# Side-chain changes in a minibinder against an ABC transporter

The target was an ABC transporter, possibly a single domain of it: MKVLEVVREPLDIIKWGSKEEREEEAIKALQKVQLPVSPEFLNRYCYALSGGQRQRLAIARALVTKPKLLIADEVTSMLDPSTQANLLRELKALQNRHGFAMLYITHDLHLARKIADKVYVMYRGEIVERGVSFEIFENPEHVYTKRLLREAFRDLV

The starting binder was: MDFFIRYAKDLEDAKKVLEEYGKLYSEKGKEFFLEKEYLKAFLEIIKEVMKDGEIVVVIYKEE

Structure prediction before any mutation:
């Protein structure tokens, strides 16, 4: 499928708006994830995209219907750390502007620190700690949470 | 699959997404995501997240 068709397809399926309106929304969604909107890129086939471009495309497709909830997992194994951090910072900014709920499931505490409003710490199927992101990262209470943070952020002293 | 992202319009839709997620993870040898305790915990979190419109991160670590 071509890039434009991939992002527009959720709107095509529900027959939302006119063809022109669907294309406009698809282009807006692509811009939100910092993908090109040139005719050449819109007509490019998805198999010709880099891994990072395909990942951004998947986010744009998920956002085009203006969902109430996004569920995401798998910290981007195809992206270098700096590109991953930039993408997630942008996704947080999009969430702040558009107000959709988001659930991220991760074992990457650096990722969690950058994007979360609230954090739940899960161990063996149980929530062992929950709270505002800042409080969890600065003042963890549960011994398991303290261990995870020490391992992830390594205090040299 | 390197990146899992899905949208959901309500709680029932979110349950289906979590079930898809659990099956995908079991294929990667992480079968604990099919356990009822994990599914129940995620659904409880989702109920809260959808009320508030926030970014919530669930941190878990494999043994």
């Amino acid at each position: 499928m071509k890039v434009l068709e991939v992002v527009r397809e959720p709107l095509d399926i529900i027959k939302w708006g006119s063809k022109e309106e669907r294309e406009e929304e698809a282009i807006k969604a692509l811009q939100k994830v910092q993908l090109p909107v040139s005719p050449e890129f819109l007509n490019r086939y998805c198999y010709a995209l880099s891994g990072g471009q395909r990942q951004r495309l998947a986010i744009a497709r998920a956002l085009v219907t203006k969902p109430k909830l996004l569920i995401a997992d798998e910290v981007t194994s195809m992206l270098d750390p700096s590109t991953q951090a930039n993408l997630l910072r942008e996704l947080k900014a999009l969430q702040n502007r558009h107000g959709f709920a988001m659930l991220y499931i991760t074992h990457d505490l650096h990722l969690a620190r950058k994007i979360a409003d609230k954090v739940y710490v899960m161990y063996r199927g149980e929530i062992v700690e929950r709270g505002v992101s800042f409080e969890i990262f600065e003042n963890p209470e549960h011994v398991y949470t303290k261990r995870l943070l020490r391992e992830a952020f390594r205090d040299l002293v | 699959m390197d990146f899992f992202i899905r949208y959901a319009k309500d709680l029932e839709d979110a349950k289906k997404v979590l079930e898809e997620y659990g099956k995908l993870y079991s294929e990667k040898g992480k079968e604990f995501f099919l356990e009822k305790e994990y599914l129940k915990a995620f659904l409880e979190i989702i109920k809260e997240v959808m009320k508030d419109g926030e970014i919530v991160v669930v941190i878990y670590k494999e043994e």

All structures and binding effects here were predicted rather than measured, and they may be mistaken.

## Round 1: Y25K

Here Y25K kept predicted binding steady. In the binder's first helix, Y25 had packed against target D73 and hydrogen-bonded to it. Lysine formed a salt bridge with the same aspartate, apparently an even exchange. The starting design remained the template, the best design so far and the base for further changes.

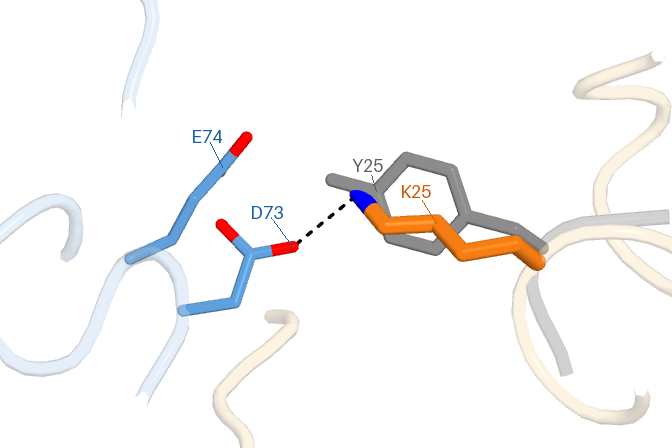
Y25K near target D73 and E74, with the old side chain gray, the new one orange and target residues blue. In every panel, a dashed line is a polar contact in that particular model; the text counts only contacts that most of the models share.

## Round 2: I55R

With I55R, the binder likely ranked alongside the template in predicted binding. On the second strand, I55 had rested against target K92, Q95 and I115. Arginine added a salt bridge to target D117 and a hydrogen bond to Q95, but brought its positive charge near K92. These effects may have cancelled, and the change was not kept.

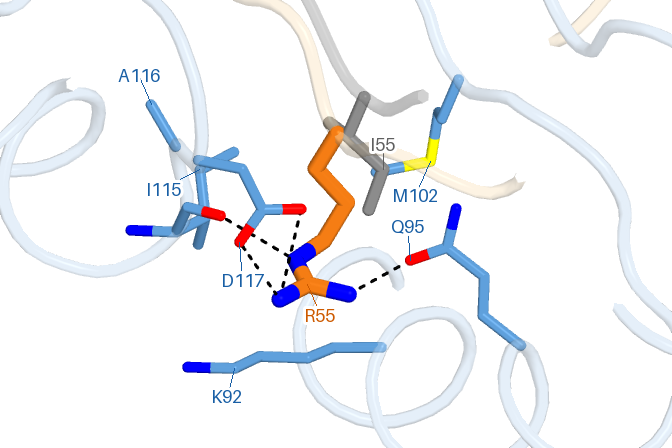
I55R among target K92, Q95, I115 and D117.

## Round 3: I46W, E48Y and E63H

The binder bearing I46W, E48Y and E63H was predicted to engage the target less tightly than the template did. In the third helix, I46 had packed against target L69 and L103, while binder E48 bonded to target Y120 and R130. The binder's terminal E63 had paired with target R124. The variant could not be placed reliably, so no new contacts were available to explain the decline. It was discarded.

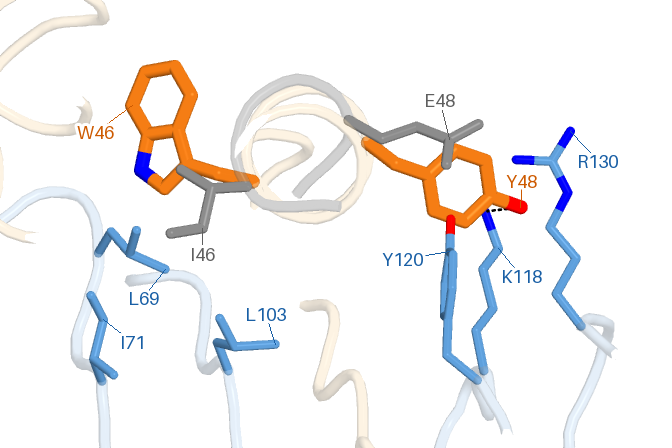
E48Y and I46W with target L69, L103, Y120 and R130.

## Round 4: D2I, E54I and E63F

Here D2I, E54I and E63F together lowered predicted binding. All lay in binder loops, and position 2 only grazed the target before and after. I54 made packing contacts but lacked the glutamate's salt bridge to target K118 and backbone hydrogen bond to M102. Binder F63 gave up the bridge to target R124. The lost charge pairs may have mattered, though no change was isolated. The template stood.

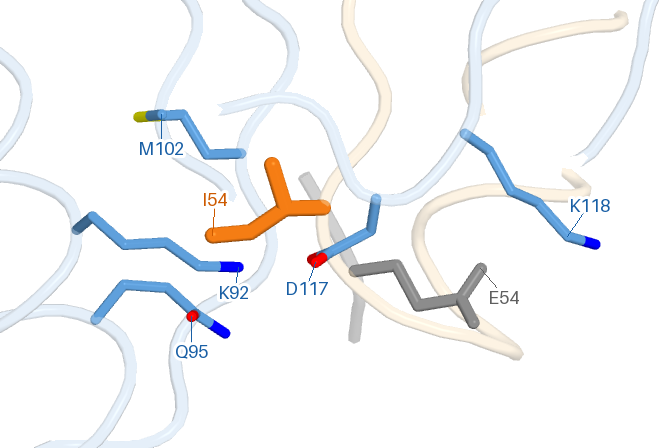
E54I near target Q95, M102, D117 and K118.

## Round 5: Y7L, I45L and V57F

With Y7L, I45L and V57F, the design was expected to rank below the template as a binder. On the first strand, L7 reached target A62, L63 and L70 as well as P67. In the third helix, L45 exchanged target I127 for L103. On the second strand, F57 added target Y104 and T106, while binder I55 lost touch with target I115. Crowding by the ring was one possible cause, and the set was dropped.

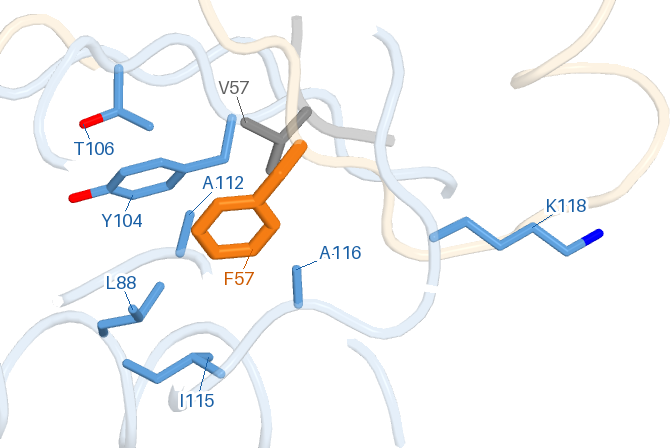
V57F among target Y104, T106, A112 and I115.

## Round 6: M50F

The binder bearing M50F engaged the target about as tightly as the template did, according to the prediction. Both side chains leaned on target L69 from the third helix, suggesting that a ring offered little extra there. Methionine stayed.

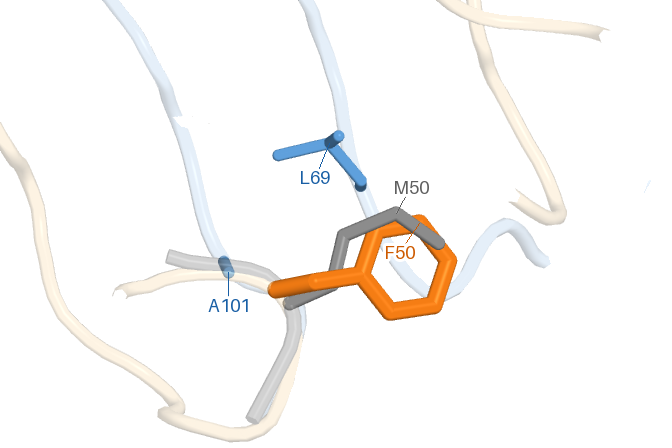
M50F beside target L69 and A101.

## Round 7: V17W, V57Y and E63W

Here V17W, V57Y and E63W reduced computed binding. In the first helix, W17 extended from target I71 to I105, while terminal W63 lost the salt bridge to target R124. Binder Y57 touched the same residues as F57 had, and binder I55 again parted from target I115. Binder Y60 also lost its backbone bond to target T106. This hinted again at crowding around position 57 without proving it. None of the changes was kept.

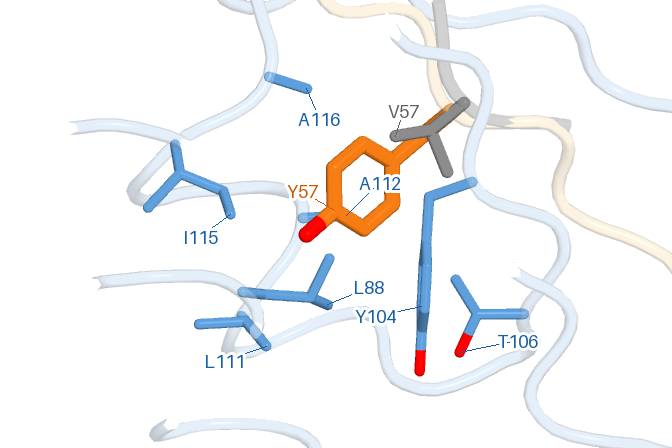
V57Y among target Y104, T106, A112 and I115.

## Round 8: I55F

With I55F, the binder likely ranked above the template in predicted affinity. Phenylalanine preserved the backbone bonds to target D117 and K118 and the packing against K92 and I115, and it reached L91 and M102 in place of Q95. The ring probably filled this largely nonpolar pocket more fully than isoleucine had. This design became the template.

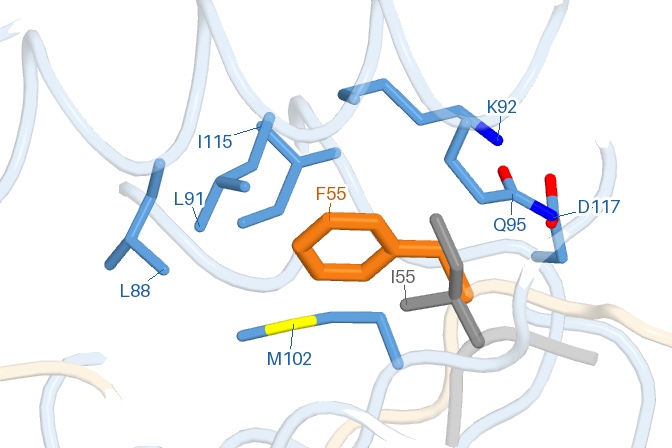
I55F among target L91, K92, M102 and I115.

## Round 9: Y25K

The binder bearing Y25K was predicted to hold the target about as tightly as the new template did. In this background, Y25 had touched target V75 and T76 besides bonding to D73. Lysine again offered only a salt bridge to that aspartate, which seemed to compensate. Tyrosine was retained.

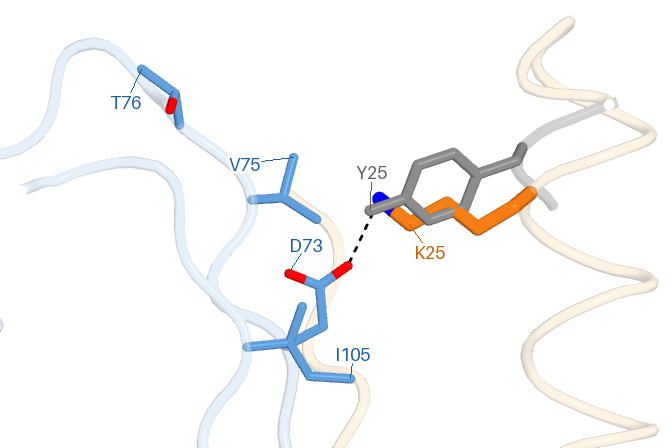
Y25K near target D73, V75 and T76.

## Round 10: I5L, A8V and A14L

Here I5L, A8V and A14L lowered predicted binding sharply. On the first strand, L5 gained target A72 but lost L70 and L91. Binder V8 added packing against target I71 but lost the backbone bond to K68. In the first helix, position 14 hardly met the target either way. The new shapes may have unseated the first strand, although their effects could not be separated. The template was unchanged.

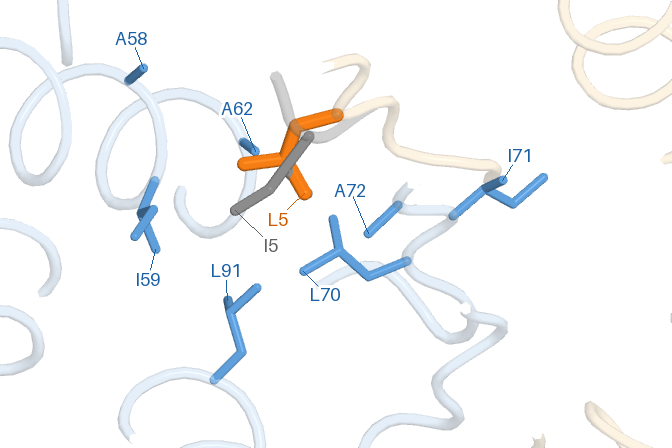
I5L among target I59, A62, L70, A72 and L91.

## Round 11: F4M

With F4M, the design ranked alongside the template in modelled binding. On the first strand, F4 had covered a broad target patch including L79, L87, L88 and Y104, whereas methionine packed only against T76. The contacts did not explain why this loss cost so little. Phenylalanine stayed.

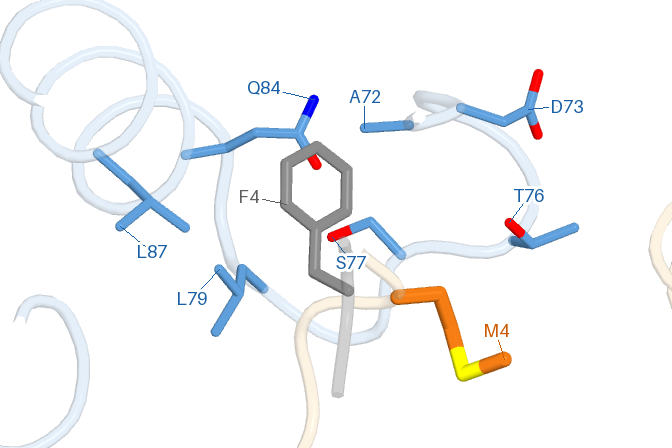
F4M near target T76, S77, L79 and L87.

## Round 12: F55A

The binder bearing F55A was expected to engage the target less tightly than the template did. Alanine kept the backbone bonds and still touched target K92 and M102, but no longer reached L91 or I115. This supported the inference that filling the pocket mattered, and F55 was retained.

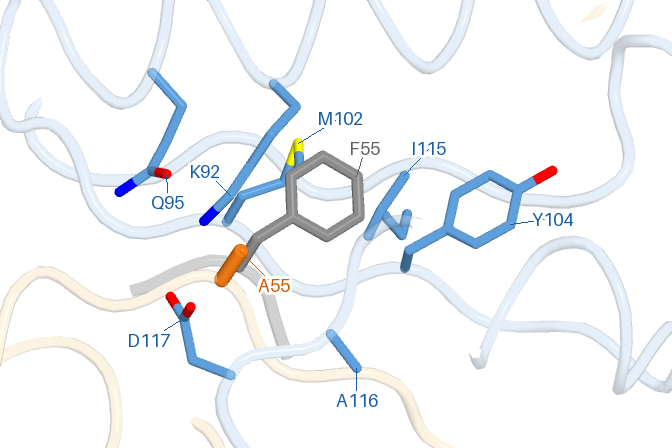
F55A among target K92, M102, I115 and D117.

## Round 13: V49T, G53N and E54D

Here V49T, G53N and E54D left predicted binding about level. Position 49, in the third helix, remained at the fringe of the interface. In the following loop, N53 added contacts with target G99 and F100. Binder D54 kept the salt bridge to target K118 but sat near the like-charged D117. Gains and penalties may have balanced, and the template stood.

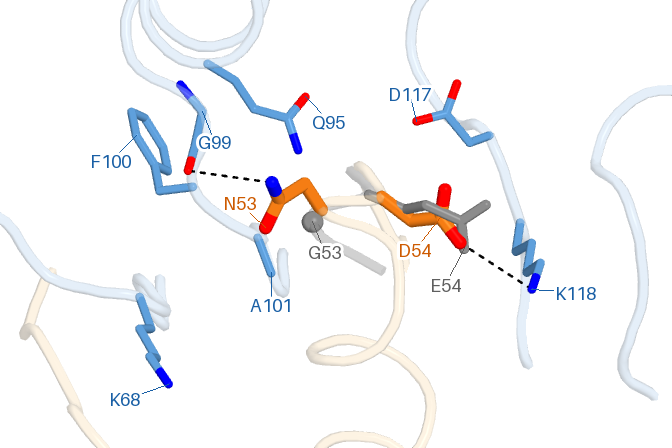
E54D and G53N near target G99, F100, D117 and K118.

## Round 14: V57A

With V57A, the binder likely ranked level with the template in computed affinity. Alanine gave up packing against target Y104, A112, I115 and A116 but preserved the backbone bonds to K118 and Y120. This position therefore seemed to contribute mainly through its backbone. Valine stayed.

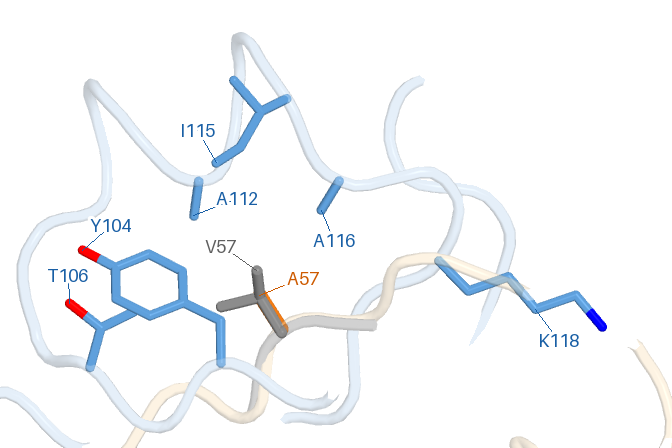
V57A among target Y104, A112, I115 and A116.

## Round 15: Y25V, F42I and E44I

The binder bearing Y25V, F42I and E44I was predicted to engage the target far less tightly than the template did. Unlike tyrosine or lysine, V25 could offer target D73 no polar partner. In the third helix, I42 kept target M122 but lost I105, and binder I44 forfeited a salt bridge to target R130. Any of these losses could have contributed, and the set was rejected.

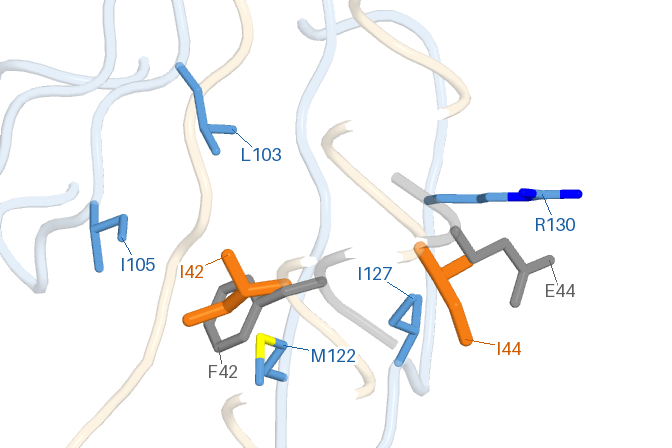
F42I and E44I with target I105, M122, I127 and R130.

## Round 16: I5Y

Here I5Y weakened predicted binding. Tyrosine hydrogen-bonded to target Q55 and still touched I59, but left the nonpolar A62, L70 and L91. Leucine had also lost the last two, suggesting that this site suited the particular shape of isoleucine, which was retained.

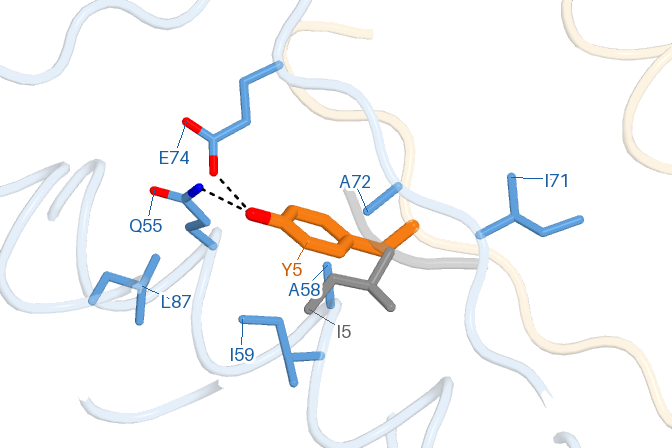
I5Y near target Q55, I59 and A72.

## Round 17: R6G, E37K and M50L

With R6G, E37K and M50L, the design ranked far above the template in predicted binding. In the third helix, E37 had merely rested against target G125. Lysine added a salt bridge to target E126 and a hydrogen bond to the backbone of R124, plausibly because a positive charge suited the acidic neighbor. Binder L50 kept methionine's packing against target K68 and L69.

On the first strand, G6 preserved the backbone bond to target I71, while binder D2 and F4 gained backbone bonds to target V75 and D73, respectively. Glycine may have let the strand settle, but no single change could be credited. All three were carried forward.

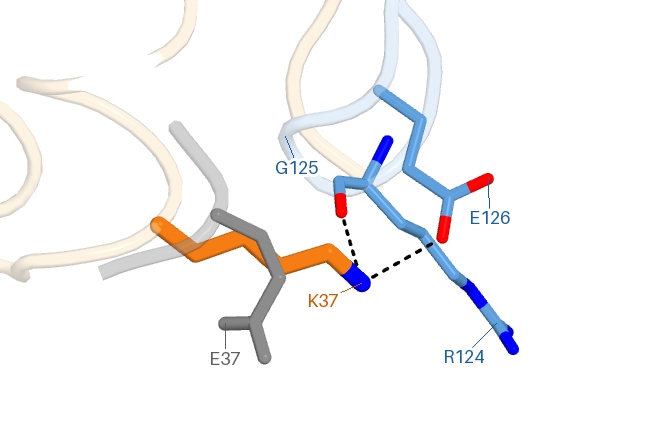
E37K beside target R124, G125 and E126.

## The design with R6G, E37K, M50L and I55F

The best design overall, predicted to bind far better than the start, was: MDFFIGYAKDLEDAKKVLEEYGKLYSEKGKEFFLEKKYLKAFLEIIKEVLKDGEFVVVIYKEE

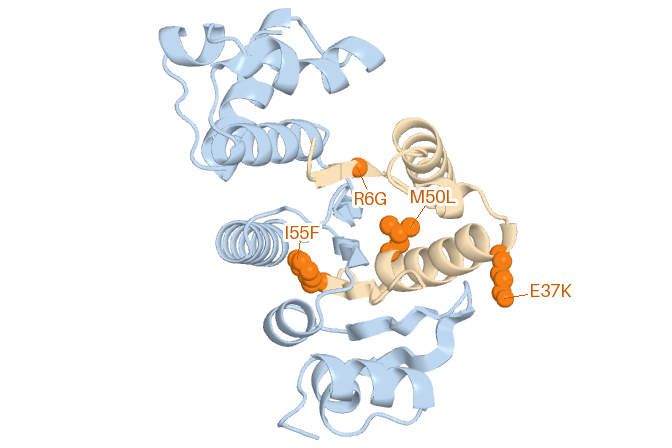
The final complex, with the target pale blue, the binder pale orange and side chains differing from the start as orange spheres.

## What this target wanted from a binder

The predictions favored backbone pairing, with the binder's first strand along target K68 to D73 and its second between target M102 to T106 and D117 to M122. The clearest side-chain preferences were a large aromatic at binder position 55 and isoleucine at 5. Position 25 accepted tyrosine or lysine as a partner for target D73, and a small residue sufficed at 57.

Less certainly, because the changes came in groups, the predictions favored binder G6, K37 and L50 together, nonpolar F42 and I46, and acidic residues facing target K118, R124 and R130. They disfavored alanine at binder position 55 and tyrosine at 5, along with combinations that put a ring at 57, enlarged A8 and A14, or removed salt bridges.